# Residue by residue on a nanobody interface: a DUF1292 domain-containing protein

The target is a DUF1292 domain-containing protein from Metamycoplasma hyosynoviae, and the binder is a nanobody.

Target sequence: MEEQEKINIYTEDRKIIIGNNEHKAEFYVMFSIIEANVEYLTVTNGKNLFLVLKDDEKASEYVVVENEDENLVFEDLITEFLENNDVKVIDDPNTQLLTIFKSQQVEE

Starting nanobody, the first baseline: QVQLQESGGGLVQAGGSLRLSCVASGRTFEDDFMVWFRQAPGKERKFVAAIYDETKFYAESVKGRFTISRDNAKNTVHLQMNSLKPEDTAVYYCHSNDVFSGEEYWGKGTQVTVSS

Modelled complex:
Amino acid sequence: MEEQEKINIYTEDRKIIIGNNEHKAEFYVMFSIIEANVEYLTVTNGKNLFLVLKDDEKASEYVVVENEDENLVFEDLITEFLENNDVKVIDDPNTQLLTIFKSQQVEE
Amino acid sequence: QVQLQESGGGLVQAGGSLRLSCVASGRTFEDDFMVWFRQAPGKERKFVAAIYDETKFYAESVKGRFTISRDNAKNTVHLQMNSLKPEDTAVYYCHSNDVFSGEEYWGKGTQVTVSS
């Protein structure tokens, strides 16, 4: 099978800014999926936050995926993405972002 | 030392309302992701709502019924819970996540019980 180039998620075109100029938090899109006309957006701050968001109905309000079956699917997809692209913590190139993501998962 | 302390839980009839508060001390939390989680008996802890600056995040099951808000002057986060259902019964936990350092803090939880 064809080798894939690794994706760098820490780019301006993947950046989403939450908050205002004085309290902004910068998030980066890992990937998005459209399923049954619903867009799911997976984002991380490159450190310790990972969110799966549905449709942005309001500029300052988001719906976070909570469904157990959907969360298990997204856990697998995010794990695969972070591993396949060797994604590092944004300010620590010696630490795999996957290590942080896995440390936040329920172990059973 | 840093502490998060929840209050405002209790017993309420279905269709009723409660307002939870989480007071933080030991540091300023205005730059943190402030999160409410809940855990029903025998279940995993689940996301309810979060706020960062003025941006709000809701679990699908509570959107339109719950409202998260923040009072930075009092270092406090609130969860207004309206139209409560028996399935909202859980221990509600306040959580903070420092976006810059990755430090996390948890409260001890407050019980919410919704009778049918």

Structures and outcomes alike are computed, not measured: each effect comes from comparing how a structure prediction model rates the interfaces. Numbers count along each chain as shown, not by an antibody scheme.

## CDR2 and the CDR3 loop

The first step makes two replacements in the binder's CDR2, Asp53 to Asn and Phe57 to Met. Together they are expected to reduce affinity, so the baseline stays. In the baseline, Asp53 packs against the target's Gly19 and His23 and hydrogen-bonds to the backbone of Asn20, while Phe57 packs on Ile18, Leu53, Tyr62 and Val64. The model gives no reliable placement for the variant, so its new contacts can't be read. Met is greasy but lacks Phe's ring, which may matter here.

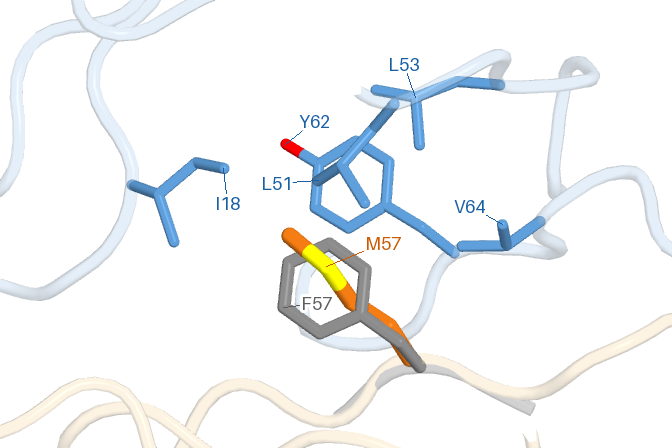
Close-up of Phe57 to Met, with the old side chain gray, the new one orange and the target's Ile18, Leu51, Leu53, Tyr62 and Val64 blue. The close-ups each come from a single predicted structure, whose polar contacts are dashed; only those that persist from model to model count as bonds in the text.

The next step pairs Tyr58 to Met in CDR2 with Phe100 to Tyr in CDR3. The predicted effect is positive, and this pair becomes the new baseline. At the replaced positions, little changes: residue 58 still packs on the target's Glu61 and pairs backbone to backbone with Tyr62 and Val64, and residue 100 keeps its backbone hydrogen bond to Lys47. Elsewhere, the binder's Tyr52 gains a hydrogen bond to the backbone of Lys24. The contacts don't show which replacement helps.

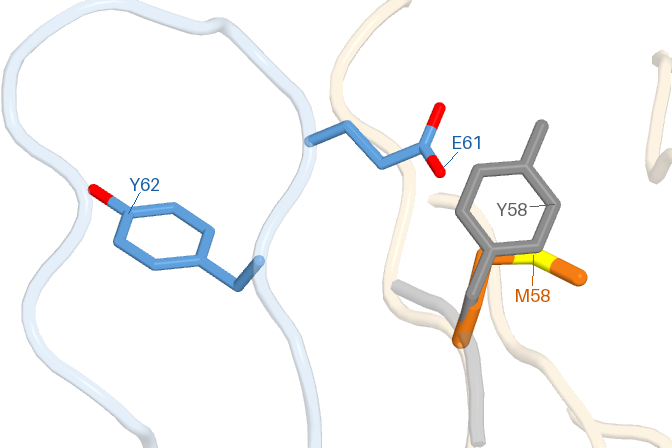
Close-up of Tyr58 to Met, with the target's Glu61 and Tyr62.

Now Phe57 to Ile in CDR2 is combined with Asn97 to His in CDR3. This is predicted to reduce affinity by a large margin, and the baseline is kept. Phe57 now also reaches the target's Leu51, alongside Ile18, Leu53, Tyr62 and Val64; Asn97 hydrogen-bonds to Asn48 and packs on Leu49. No trustworthy pose emerges for the variant. Ile is nonpolar but smaller than Phe and not aromatic, a likely handicap, though His97 may share the blame.

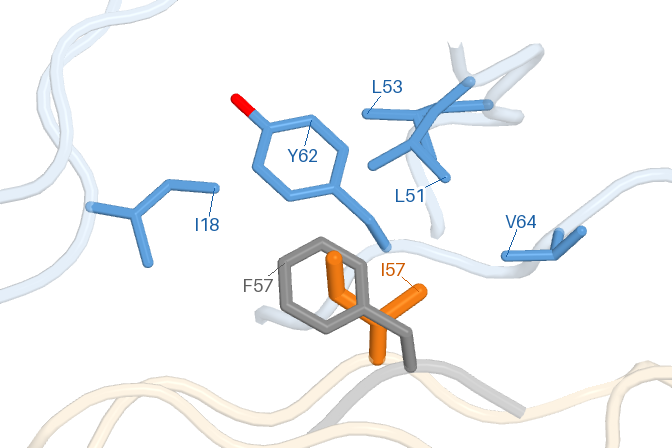
Close-up of Phe57 to Ile, with the target's Ile18, Leu51, Leu53, Tyr62 and Val64.

A single replacement follows in CDR3, Gly102 to Asn. It is expected to reduce affinity, and the baseline doesn't move. Gly102 offers a backbone hydrogen bond to the target's Asn48. Asn102 hydrogen-bonds to and packs on that same residue, and Tyr100 gains a bond to the backbone of Lys24. Against that, Tyr52 loses its packing on Gly19 and Val99 its packing on Ala25. Perhaps the added side chain is simply too bulky for this spot.

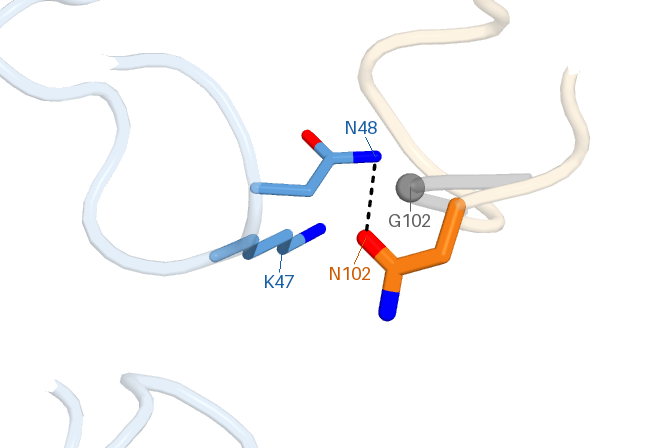
Close-up of Gly102 to Asn, with the target's Lys47 and Asn48.

The next pair is Asp53 to Arg in CDR2 and Tyr100 to Asp in CDR3. The predicted effect is strongly negative, so neither is carried forward. The baseline's Asp53 hydrogen-bonds to the backbone of the target's Asn20, and Tyr100 makes a backbone hydrogen bond to Lys47. The variant's pose is too uncertain to say what replaces them. Arg is larger than Asp and opposite in charge, so it probably can't stand in for it, but the pair doesn't separate the two effects.

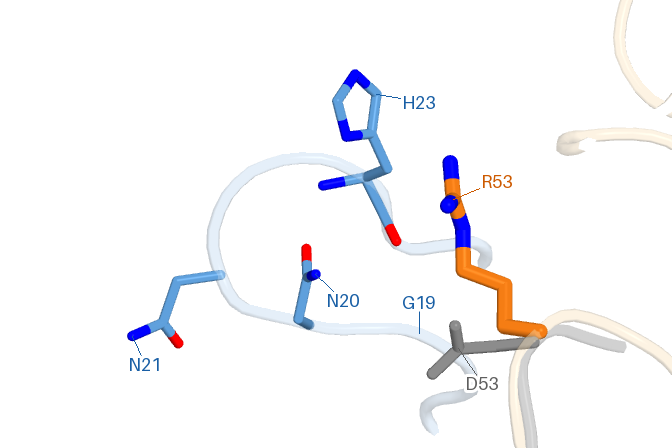
Close-up of Asp53 to Arg, with the target's Gly19, Asn20, Asn21 and His23.

## CDR3 and CDR1

Glu104 to Gln, near the end of CDR3, is tried alone. Affinity is predicted to drop, and the baseline keeps Glu104. That side chain only grazes the target's Asn48 and Gln104, and the variant has no dependable pose. The replacement removes a negative charge while keeping a similar size, but the contacts don't explain the loss.

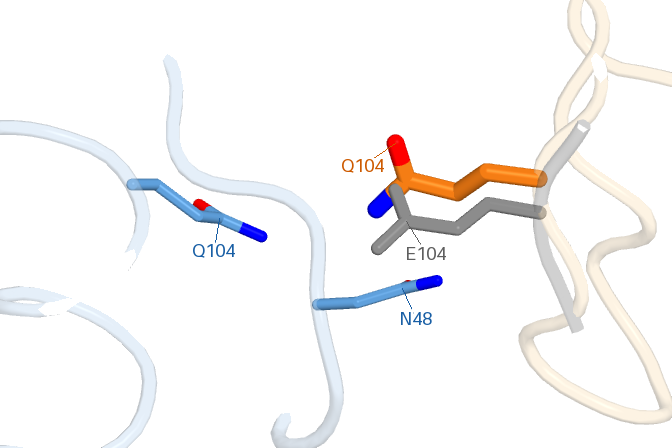
Close-up of the binder's Glu104 to Gln, with the target's Asn48 and Gln104.

Phe33 to Thr in CDR1 is then joined with Ala59 to Asp in CDR2. A large loss of affinity is predicted, and the baseline stands. Phe33 packs on the target's Phe27 and Leu49, and Ala59 packs on Glu66. The variant isn't placed with any confidence. Thr gives up an aromatic ring among greasy residues, and Asp brings a negative charge towards Glu66, so either replacement could plausibly hurt.

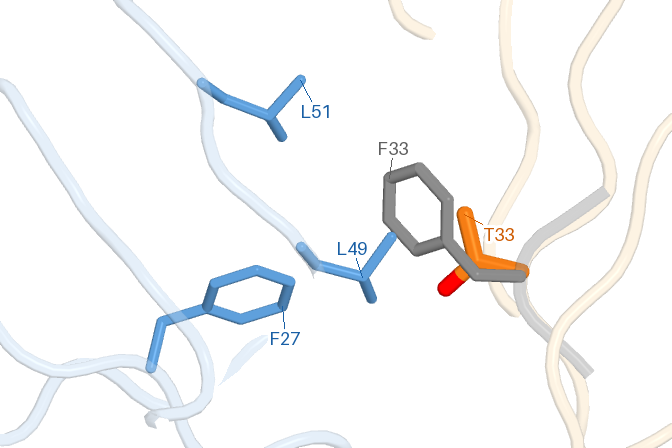
Close-up of Phe33 to Thr, the variant laid onto the earlier design's pose, with the target's Phe27, Leu49 and Leu51.

Next comes Tyr100 to Glu in CDR3, on its own. The predicted effect is negative, so Tyr100 remains. Its backbone hydrogen bond to the target's Lys47 disappears, and Glu100 makes only marginal contact with that lysine. An acid near a lysine looks attractive on paper, but here the opposite charge apparently doesn't make up for losing the aromatic side chain.

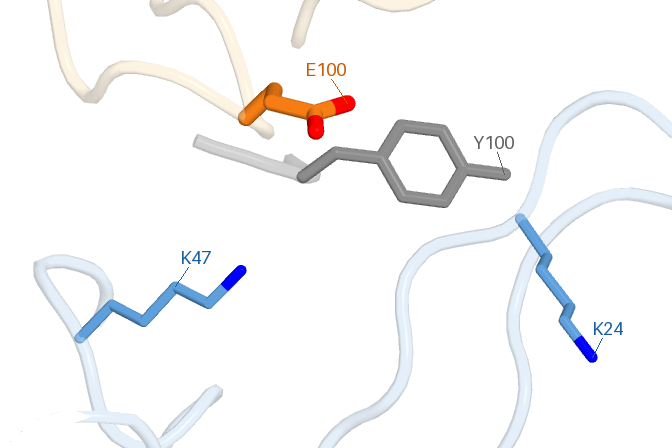
Close-up of Tyr100 to Glu, with the target's Lys24 and Lys47.

This step replaces Asp31 with Ser in CDR1 and Phe57 with Val in CDR2. It is expected to reduce affinity sharply, leaving the baseline unchanged. Asp31 hydrogen-bonds to the target's His23, while Phe57 covers Ile18, Leu51, Leu53, Tyr62 and Val64. The variant's contacts can't be judged from its unsettled pose. Val is much smaller than Phe and would likely cover less of that greasy patch; what Ser31 contributes remains unknown.

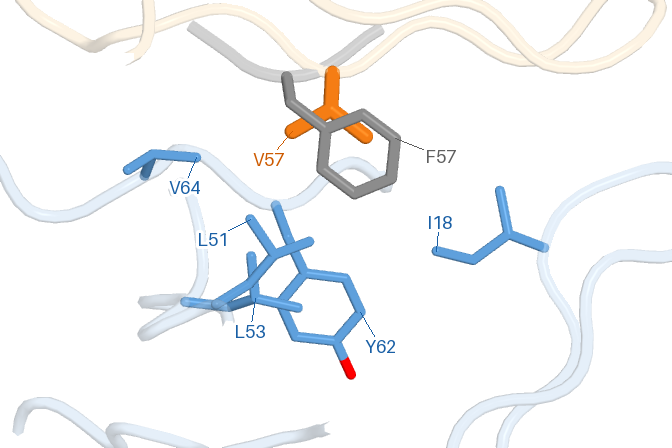
Close-up of Phe57 to Val, with the target's Ile18, Leu51, Leu53, Tyr62 and Val64.

## CDR2 and CDR3 together

Two replacements arrive here: Met58 back to Tyr in CDR2, and Val99 to Phe in CDR3. Together they are expected to enhance affinity, and both enter the baseline. Residue 58 shows the same contacts as before, with Glu61, Tyr62 and Val64 of the target. Residue 99 changes more: Val99 packs only on Ala25, whereas Phe99 packs on Ala25, Glu26, Phe27, Asn45 and Leu49. The larger aromatic side chain may account for the gain, although Tyr58 arrives with it.

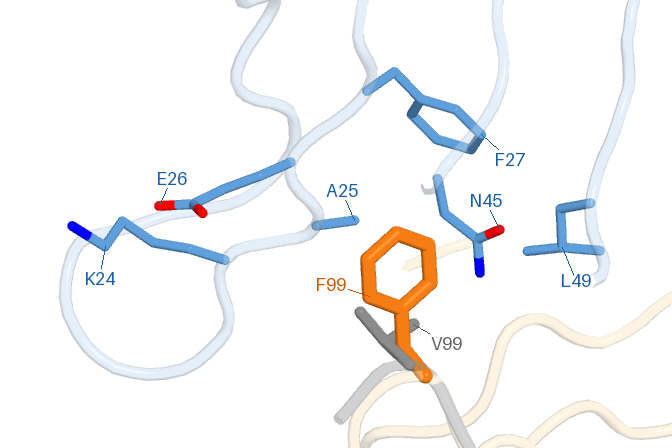
Close-up of Val99 to Phe, with the target's Lys24, Ala25, Glu26, Phe27, Asn45 and Leu49.

Lys56 to Asn and Phe57 to Tyr, neighbors in CDR2, form the next pair. The predicted effect is negative and large, so the baseline holds. Lys56 pairs backbone to backbone with the target's Ser60 and Tyr62, and Phe57 sits against the same greasy patch as before. No firm pose is found for the variant. Tyr57 keeps the ring but adds a polar hydroxyl, which may be unwelcome among nonpolar side chains; Asn56 could also contribute.

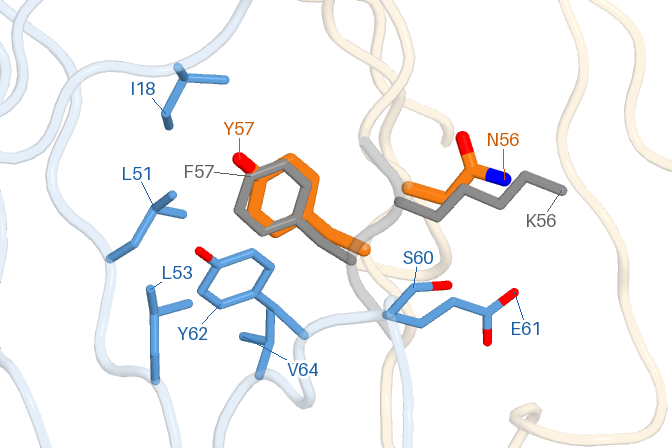
Close-up of Phe57 to Tyr and Lys56 to Asn, with the target's Ile18, Leu51, Leu53, Ser60, Glu61, Tyr62 and Val64.

In CDR3, Asn97 to Glu is combined with Phe99 to Ile. Affinity is predicted to fall by a wide margin, and the baseline is retained. Glu97 keeps both the hydrogen bond to the target's Asn48 and the packing on Leu49. Ile99 holds on to Ala25, Phe27 and Leu49 and gains a backbone hydrogen bond to Asn45, but no longer packs on Glu26 or Asn45. Ile's smaller size may be part of the problem, though Glu97's new charge can't be ruled out.

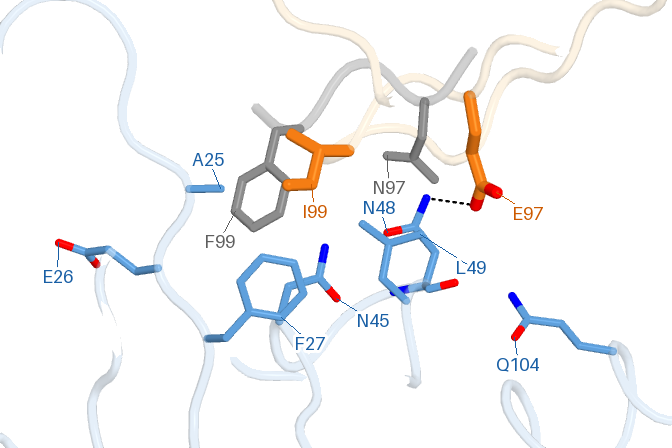
Close-up of Phe99 to Ile and Asn97 to Glu, with the target's Ala25, Glu26, Phe27, Asn45, Asn48, Leu49 and Gln104.

Phe57 to Ile returns in CDR2, this time alone. It is expected to reduce affinity greatly, and Phe57 stays in the baseline. Phe57 still packs on the target's Ile18, Leu51, Leu53, Tyr62 and Val64, and again the variant lacks a credible pose. With no partner to share the blame, the loss belongs to this replacement. Greasiness alone seems not to be enough; Phe's aromatic bulk probably matters.

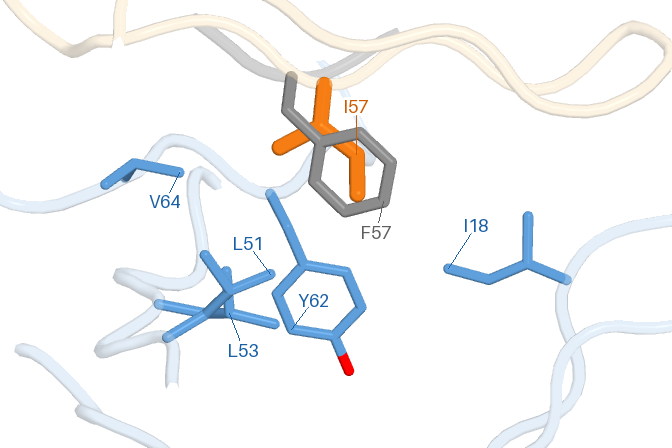
Close-up of Phe57 to Ile tried alone, with the target's Ile18, Leu51, Leu53, Tyr62 and Val64.

## The end of CDR3, and CDR2 again

Glu104 to Gln is now tested on the baseline that carries Tyr58 and Phe99. The predicted effect is positive and large, and Gln104 joins the baseline. This reverses the earlier result for the same replacement. Gln104 itself only brushes the target's Asn48. The gains lie elsewhere: Phe47 packs on Leu51, Asp53 hydrogen-bonds to the backbone of Asn20, and Thr55 to that of Gly19. Why the surroundings change the outcome isn't clear from the contacts.

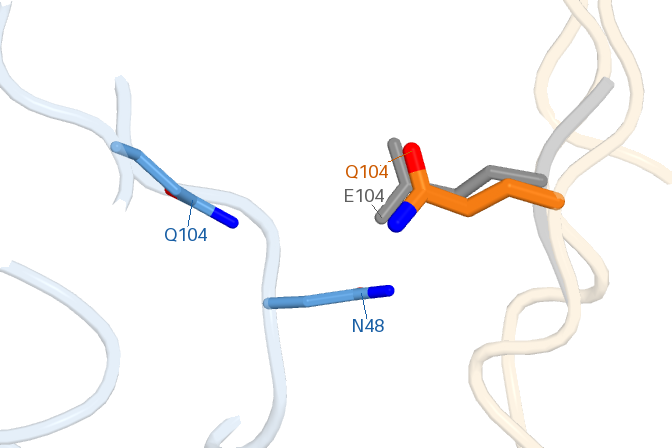
Close-up of the binder's Glu104 to Gln on the later baseline, with the target's Asn48 and Gln104.

Thr55 to Ser in CDR2 is paired with Gly102 to Pro in CDR3. Together they are predicted to weaken binding severely, so the baseline is unchanged. Ser55 keeps its packing on the target's Ile18 and its hydrogen bond to the backbone of Gly19, but loses Ser60 and Tyr62, as might be expected from a smaller side chain. Pro102 keeps the backbone hydrogen bond to Asn48. The pair leaves open which replacement costs more.

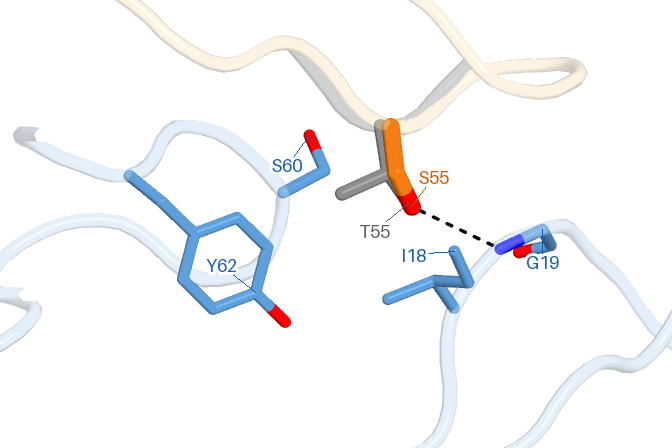
Close-up of Thr55 to Ser, with the target's Ile18, Gly19, Ser60 and Tyr62.

Glu103 to Asp, in CDR3, is a single replacement. Predicted affinity is essentially unchanged, and the baseline keeps Glu103. Neither side chain has a lasting contact with the target, and the negative charge is the same, so a neutral result is unsurprising.

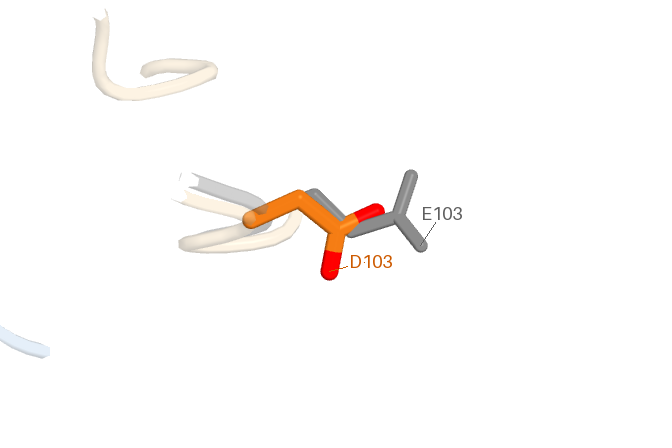
Close-up of Glu103 to Asp, with no target residue close enough to be drawn.

Asp53 to Leu in CDR2 is joined with Phe99 to Ile in CDR3. A large drop in affinity is predicted, and neither replacement is adopted. Leu53 still packs on the target's Gly19 and His23 but loses the hydrogen bonds to Asn20, which its nonpolar side chain can't make. Ile99 keeps only Leu49, losing Ile18, Ala25, Glu26, Phe27 and Asn45. Contacts from CDR1 to His23 vanish too. The two effects can't be separated.

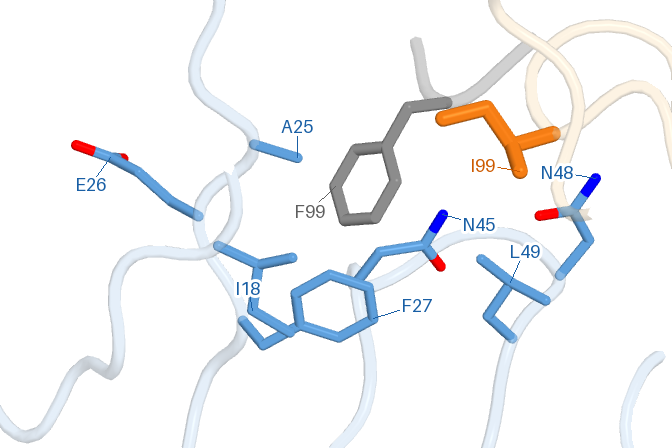
Close-up of Phe99 to Ile, with the target's Ile18, Ala25, Glu26, Phe27, Asn45, Asn48 and Leu49.

The best design is therefore the baseline set by Glu104 to Gln. It differs from the start by Phe99, Tyr100 and Gln104, and its predicted affinity is far better.

Final design: QVQLQESGGGLVQAGGSLRLSCVASGRTFEDDFMVWFRQAPGKERKFVAAIYDETKFYAESVKGRFTISRDNAKNTVHLQMNSLKPEDTAVYYCHSNDFYSGEQYWGKGTQVTVSS

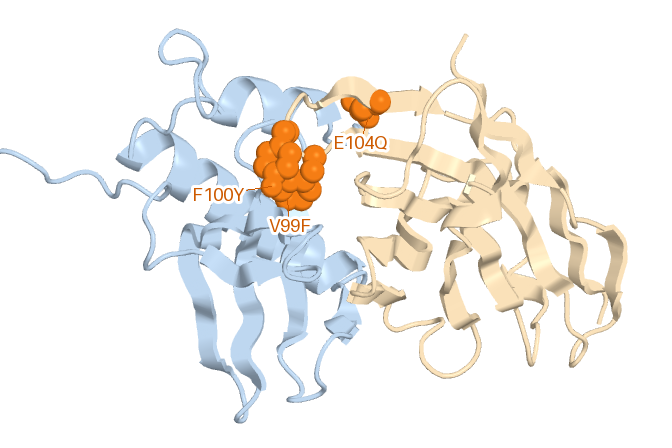
The whole final complex, target pale blue and binder pale orange, with the side chains that differ from the start as orange spheres.

## What this target wants from a binder

The predictions favor a large, nonpolar aromatic side chain at position 57, facing the target's Ile18, Leu51, Leu53, Tyr62 and Val64. Ile fails there on its own; Met, Val and Tyr fail only in pairs, so their evidence is weaker. Phe also looks best at 99, across Ala25, Phe27 and Leu49, though every test there came with a partner.

At 53, keep Asp, which bonds to Asn20: Asn, Arg and Leu all sit in losing pairs. At 100, Tyr is favored over acids, with Glu the clean test; its advantage over Phe was never isolated. Gly suits 102, where Asn alone does worse and Pro falls within a losing pair.

Position 104 depends on context: Gln is favored only once Tyr58 and Phe99 are present. Position 103 tolerates Glu or Asp. Around these, preserve the backbone pairing of residues 56 and 58 with Ser60, Tyr62 and Val64. Be cautious about replacing Asp31, Phe33, Thr55, Ala59 or Asn97, whose individual effects remain unresolved.